The target is acylphosphatase from Clostridium.

Target sequence: MVRYYIIVDGRVQGVGFRFFCTMTARKYDLTGWVRNMENGMVEMEVQGDDSSITKYIKDIKKGNRFIRVDELYQKKIEILPNERTFTEKY

Starting minibinder sequence: MPEPSYEEVEAMLKKQLSPEEYEQLLNAFKTGDPDLFQELLKKVPGVSIDDAVDFAQEKHFAEEANQ

Backbone model:
Amino acid sequence: MVRYYIIVDGRVQGVGFRFFCTMTARKYDLTGWVRNMENGMVEMEVQGDDSSITKYIKDIKKGNRFIRVDELYQKKIEILPNERTFTEKY
Amino acid sequence: MPEPSYEEVEAMLKKQLSPEEYEQLLNAFKTGDPDLFQELLKKVPGVSIDDAVDFAQEKHFAEEANQ
Repeated sequence: MVRYYIIVDGRVQGVGFRFFCTMTARKYDLTGWVRNMENGMVEMEVQGDDSSITKYIKDIKKGNRFIRVDELYQKKIEILPNERTFTEKY
Repeated sequence: MPEPSYEEVEAMLKKQLSPEEYEQLLNAFKTGDPDLFQELLKKVPGVSIDDAVDFAQEKHFAEEANQ
């Protein structure tokens, strides 16, 4: 069980990226949250099994035809016990 | 296994969802309602989450670009 703080830059706001992240996180049984930043980047915290987070990060970096990830920063942080959902924040 | 085409995904969604449920699926993407989106997808076992999200993005942004 690990937790990461992640910041993503690119074509990631207004293109369905937060929804994409939310659904992808739920596919891998990850918990956390994702939010747009005022500077046009997207920030998130994601928690779960280490191999599942590796797959999650690979999938979001790949994006799709509407989403382009140019830069991704990640930092391991303390886990949050008893987190059960992955949600969009506003 | 080959990926389903956009048309194949659309056909499966429309076949297994009512017209109302189909519109709710598109609106769940548009408004950011992942719980509703997942609930509706349970009714369409032949369509993966990845394929449904790709479809919803294509549908939404293609419609926005038509004007």

All structures and binding effects here are computed predictions, not measurements.

Is the target predicted to be bound less tightly after p.Asp54Glu, which replaces a binder aspartate in helix 4 that only grazes target Asn64?

No, more tightly, and this becomes the working design. Glu54 lies against target Asn64, Arg65 and Phe66, although binder Gln38 loses its contacts with target Met23 and Arg26. The charge is unchanged, so the extra methylene probably helps by reaching this target loop.

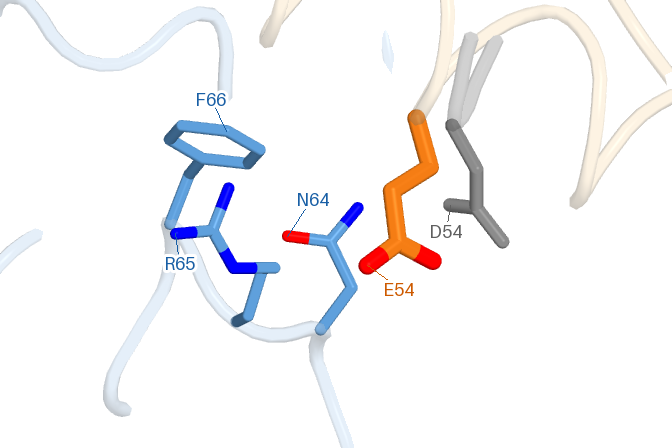
The p.Asp54Glu site, with the old side chain gray, the new one orange, and target Asn64, Arg65 and Phe66 blue. These views use one predicted model apiece and draw its polar contacts as dashes; some don't hold up in repeat predictions, and the text doesn't count them.

How does predicted affinity change with p.Asp50Leu, p.Glu58Gly and p.Phe61Ala? In binder helix 4, Asp50 pairs with target Lys27 but sits near the like-charged Asp59, Glu58 pairs with target Arg65 and touches Phe66, and Phe61 covers target Gly14, Val15 and Phe66.

It rises, and all three substitutions are kept. Leu50 nestles against target Phe20, Met23 and Thr24, while Gly58 and Ala61 hardly reach the target. Binder Glu54 gains a hydrogen bond to the target's Arg65 backbone, and Gln38 regains one to target Arg26. Trading charge repulsion for hydrophobic packing may outweigh the lost contacts, but no substitution is tested alone.

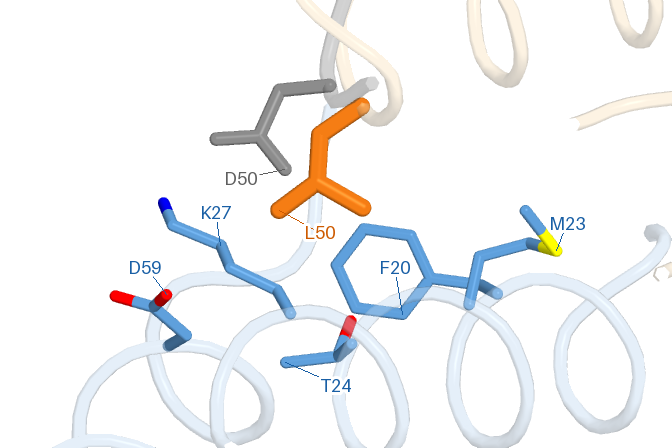
The p.Asp50Leu site with target Phe20, Met23, Thr24, Lys27 and Asp59.

Is the p.Glu54Asp version, which shortens the binder side chain lying along target Asn64, Arg65 and Phe66, a better predicted binder than the working design?

No, it is a far poorer one. Asp54 forms a salt bridge with target Arg65 but loses the packing and the backbone hydrogen bond. Charge apparently cannot replace reach.

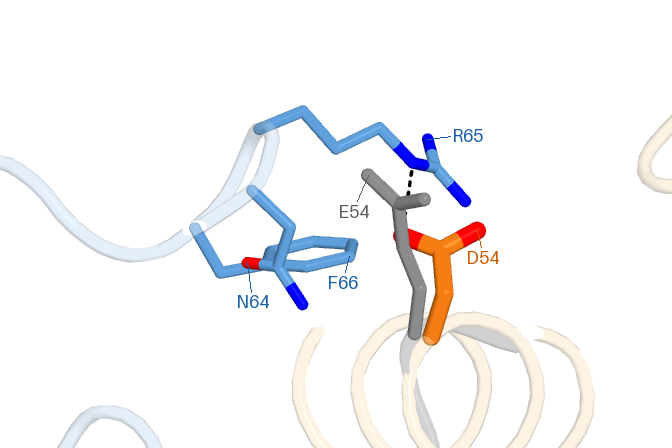
The p.Glu54Asp site with target Asn64, Arg65 and Phe66.

Does modelled binding loosen after p.Asp35Ile, at a binder helix 3 position that forms a salt bridge with target Arg26?

No, it is about equally tight, and Asp35 stays. Ile35 only brushes that arginine, which suggests the salt bridge contributes little overall.

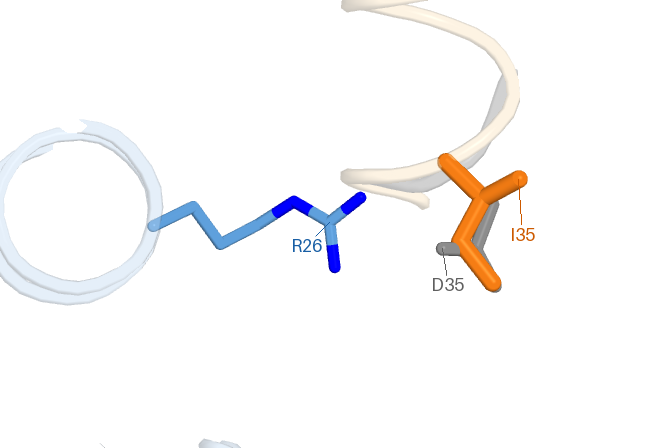
The p.Asp35Ile site beside target Arg26.

What happens to predicted affinity with p.Asp35Phe, p.Leu50Val and p.Val53Ile? Binder Asp35 pairs with target Arg26, Leu50 touches target Phe20, Met23 and Thr24, and Val53 in helix 4 rests on target Phe19, Phe20 and Met23.

It falls sharply, and the design is dropped. The binder cannot be placed reliably, so its new contacts are unknown. Since position 35 tolerates isoleucine, disturbed packing at 50 and 53 is the likelier cause, though the effects cannot be separated.

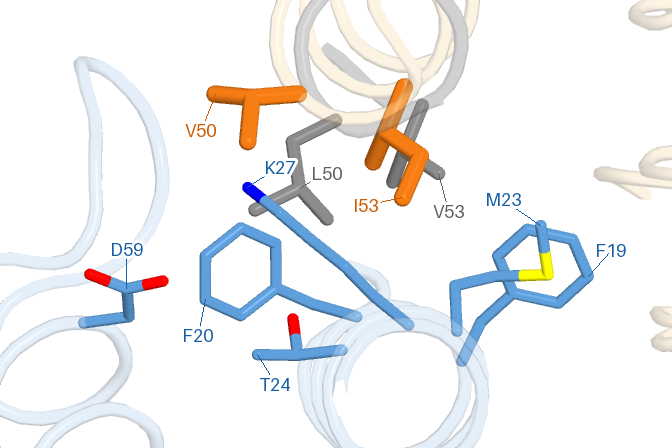
The p.Val53Ile and p.Leu50Val sites with target residues including Phe19, Phe20, Met23 and Thr24.

Does p.Glu54Ser make a better predicted binder, replacing the glutamate that hydrogen-bonds to the target's Arg65 backbone and lies along its loop?

No, a poorer one, so Glu54 stays. Ser54 scarcely reaches target Asn64 and Phe66, again suggesting that this position needs length.

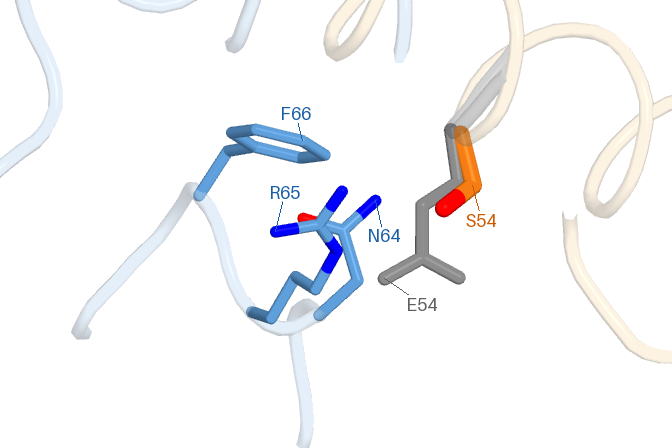
The p.Glu54Ser site with target Asn64, Arg65 and Phe66.

Is the target expected to be held less tightly after p.Gln38Lys, where the binder's helix 3 glutamine hydrogen-bonds to target Arg26?

Yes, less tightly, and the substitution is discarded. Lys38 loses that bond and only skims target Met23, which binder Leu50 also stops touching. A positive charge is probably unwelcome so near the arginine.

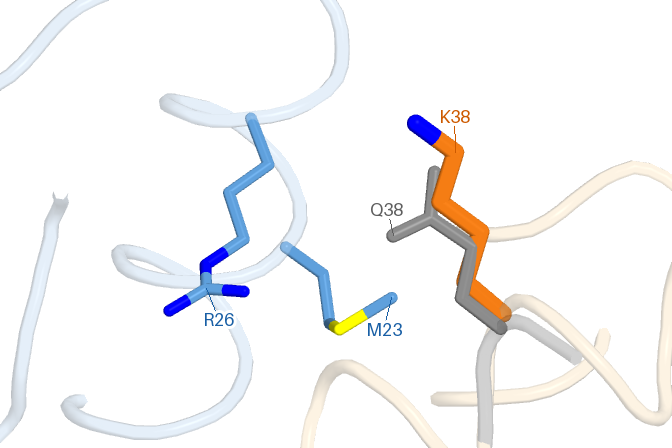
The p.Gln38Lys site with target Met23 and Arg26.

How does predicted affinity respond to p.Pro34Phe, at a binder helix 3 proline resting against target Phe19, Thr22 and Arg26?

It falls, so Pro34 remains. Phe34 keeps those neighbours and adds target Met23 and Glu88, but binder Leu50 loses touch with Met23. The bulky ring may shift how the helices sit, so touching more residues need not mean fitting better.

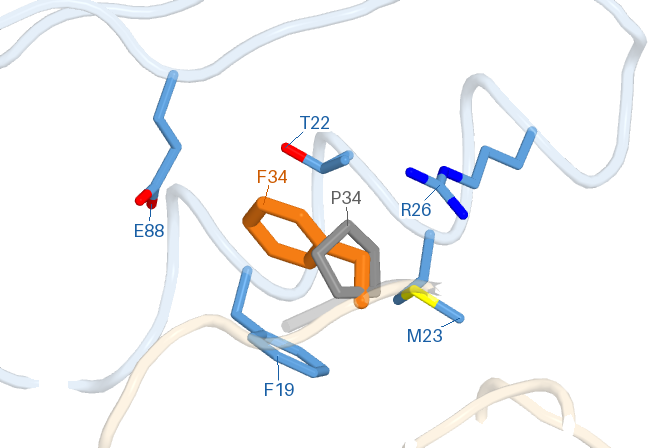
The p.Pro34Phe site with target Phe19, Thr22, Met23, Arg26 and Glu88.

Is a design with p.Ala28Leu, p.Phe37Pro and p.Glu54Gln predicted to bind better? Binder Ala28 in helix 2 grazes target Phe19, Phe37 in helix 3 presses on target Phe19 and Met23, and Glu54 holds the target's Arg65 loop.

No, far worse, and nothing is kept. No dependable model of the complex emerges. Proline removes an aromatic ring and may break helix 3, but the other substitutions could also contribute.

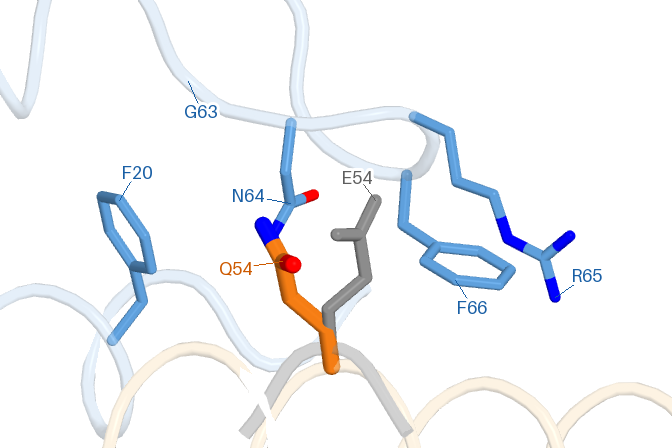
The p.Glu54Gln site, with the variant laid onto the earlier design's pose, near target Asn64, Arg65 and Phe66.

Does the computed grip weaken after p.Val53Gly, at the binder valine seated among target Phe19, Phe20 and Met23?

Yes, greatly, so Val53 stays. The binder no longer has a trustworthy docked position. Glycine probably leaves a hole in the hydrophobic interface, and its flexibility may also destabilize helix 4.

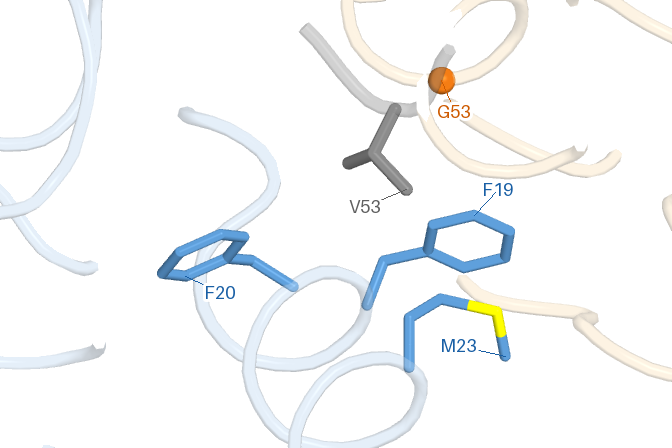
The p.Val53Gly site with target Phe19, Phe20 and Met23.

Where does predicted affinity go with p.Glu54Gln, p.Gln57Lys and p.Ala61Arg? Along binder helix 4, Glu54 holds the target's Arg65 loop, Gln57 hydrogen-bonds to target Asn64 and the Val15 backbone while touching Phe66, and Ala61 grazes target Phe66.

It drops steeply, and the working design stands. The binding arrangement is too uncertain to read. All three substitutions make the binder more positive near target Arg65, so repulsion is plausible, as is the loss of hydrogen bonds.

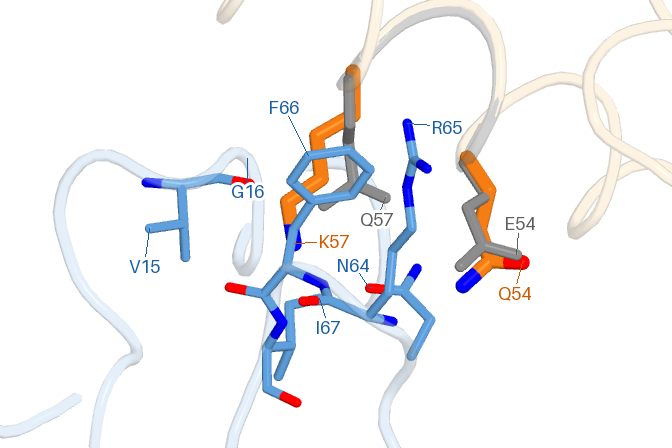
The p.Glu54Gln and p.Gln57Lys sites, with the variant laid onto the earlier design's pose, near target Val15, Asn64, Arg65 and Phe66.

Is the p.Gln57Ser version a better binder in the prediction, given that Gln57 touches target Phe66 and hydrogen-bonds to Val15 and Asn64?

No, it is poorer and is set aside. Ser57 still touches target Phe66 but makes neither hydrogen bond, and binder Leu50 loses target Thr24. Serine seems too short to bridge the two target loops.

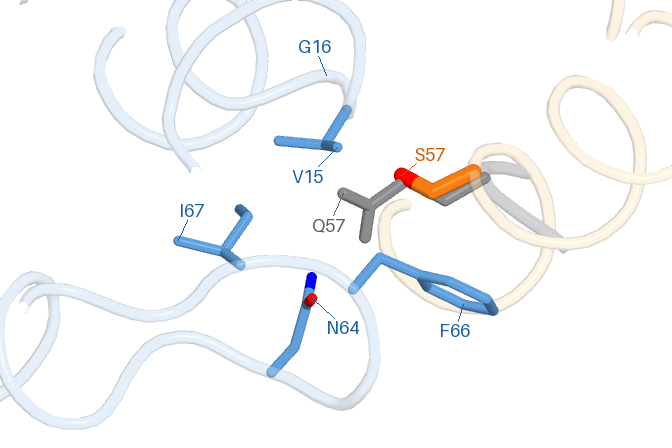
The p.Gln57Ser site with target residues including Val15, Asn64 and Phe66.

Is predicted binding looser after p.Tyr6Asp, at a binder helix 1 tyrosine with no consistent target contact?

No, it is tighter, and Asp6 joins the working design. It forms a salt bridge with target Arg65, while binder Glu54 loses its hydrogen bond to that residue's backbone and binder Gln38 gains contact with target Met23. The new charge pair likely explains the gain.

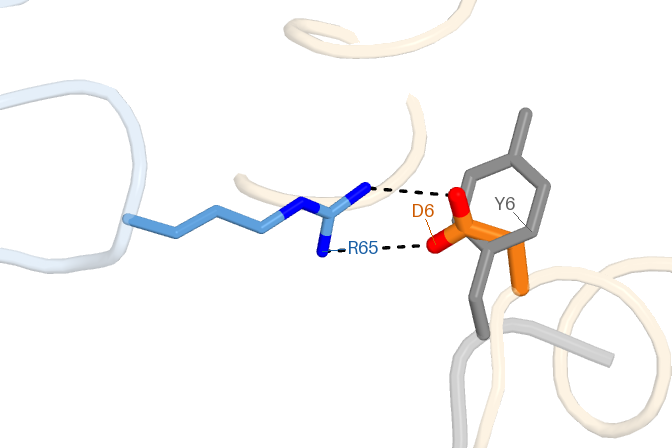
The p.Tyr6Asp site beside target Arg65.

What do p.Asp6Gln, p.Ala28Val and p.Phe37Met do to predicted affinity? Binder Asp6 pairs with target Arg65, while Ala28 lightly touches target Phe19 and Phe37 rests against it.

Predicted affinity falls a long way, and none is kept. Gln6 touches target Arg65 without a salt bridge, Val28 meets target Phe19, and Met37 contacts target Phe19 and Met23. Losing the charge pair or the aromatic ring may be responsible, but neither is isolated.

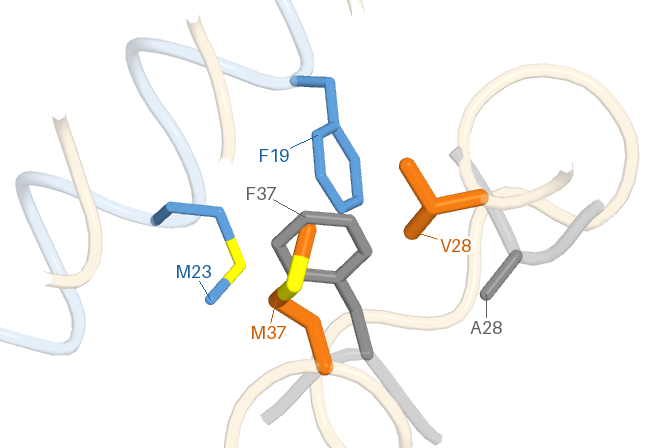
The p.Phe37Met and p.Ala28Val sites with target Phe19 and Met23.

Does p.Lys14Arg, at a binder helix 1 position with no lasting target contact, give a better predicted binder?

No, the two are on par, and the working design is unchanged. Arg14 keeps the positive charge and likewise has no steady partner on the target.

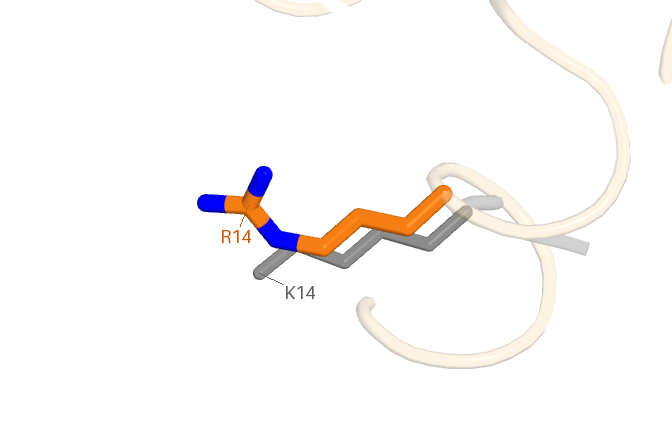
The p.Lys14Arg site, with no target residue close enough to draw.

Is the target modelled as less tightly bound after p.Gly32Phe, at a binder loop glycine that just brushes target Phe19?

No, about equally tightly, so Gly32 stays. Phe32 lies against target Arg18, Phe19 and Glu88, and the contacts do not explain why this brings no gain.

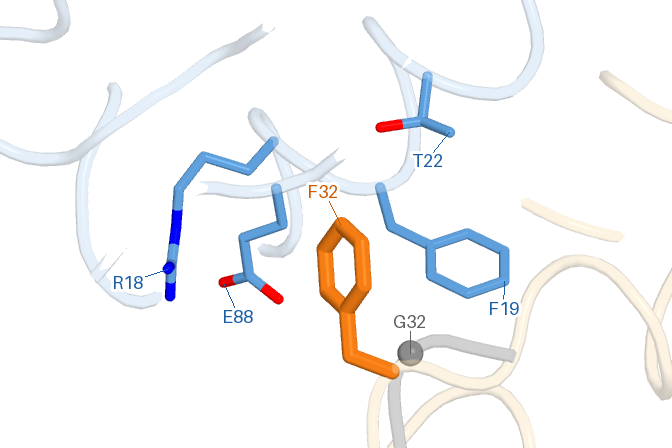
The p.Gly32Phe site with target Arg18, Phe19, Thr22 and Glu88.

How is predicted affinity affected by p.Gln57Leu, replacing the binder amide that links target Val15 and Asn64 and touches Phe66?

It falls heavily, and Gln57 is retained. Leu57 contacts target Val15 and Phe66, but its side chain cannot hydrogen-bond. Together with the serine result, this suggests the site needs both reach and polarity.

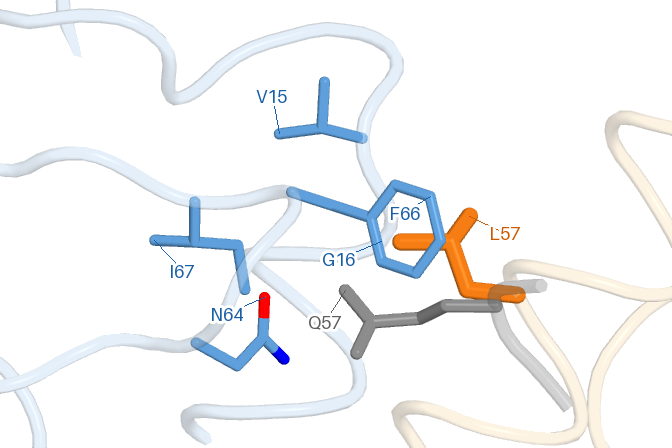
The p.Gln57Leu site with target residues including Val15, Asn64 and Phe66.

Is a design with p.Glu3Pro, p.Lys14Arg and p.Gln38Met expected to bind better than the working design? Binder Glu3, in a loop, and Lys14 have no regular target contact, while Gln38 touches target Met23.

Yes, it is the better predicted binder, and all three are kept. Met38 lies against target Met23 and Arg26, binder Ile49 gains contact with target Lys27, and Pro3 and Arg14 remain off the interface. Methionine's flexible, nonpolar chain plausibly suits this patch. Arg14 alone changes little, but a contribution from Pro3 cannot be excluded.

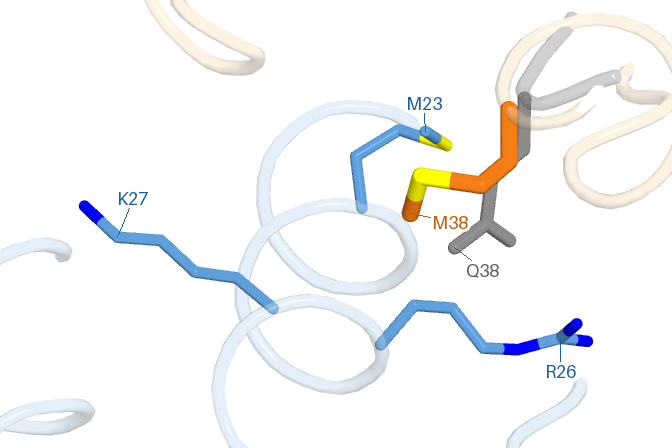
The p.Gln38Met site with target Met23, Arg26 and Lys27.

Which design is best overall?

This last one, predicted to bind far better than the start. It carries p.Glu3Pro, p.Tyr6Asp, p.Lys14Arg, p.Gln38Met, p.Asp50Leu, p.Asp54Glu, p.Glu58Gly and p.Phe61Ala, and its interface is modelled with confidence.

Final sequence: MPPPSDEEVEAMLRKQLSPEEYEQLLNAFKTGDPDLFMELLKKVPGVSILDAVEFAQGKHAAEEANQ

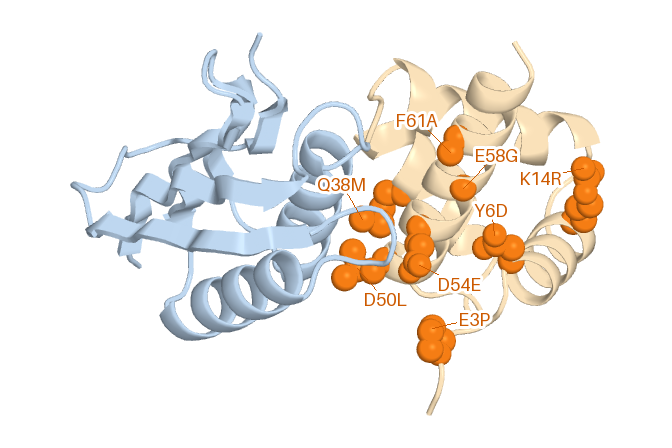
The whole final complex, with the target pale blue, the binder pale orange, and side chains that differ from the start as orange spheres.

What does this target want from a binder?

The predictions favor close-fitting nonpolar cover for the target helix bearing Phe19, Phe20 and Met23, supplied by binder Phe29, Pro34, Phe37, Met38, Ile49, Leu50 and Val53. Beside it, they favor glutamine at binder position 57 to hydrogen-bond with target Val15 and Asn64. They also favor acidic partners for target Arg65: binder Asp6 and a full-length Glu54, both of which form salt bridges with it in the final model.

They disfavor shortening binder residues 54 or 57, leucine at 57, glycine at 53, a bulky ring at 34 and lysine at 38. Combined substitutions suggest, less certainly, avoiding proline at 37 and added positive charge near target Arg65.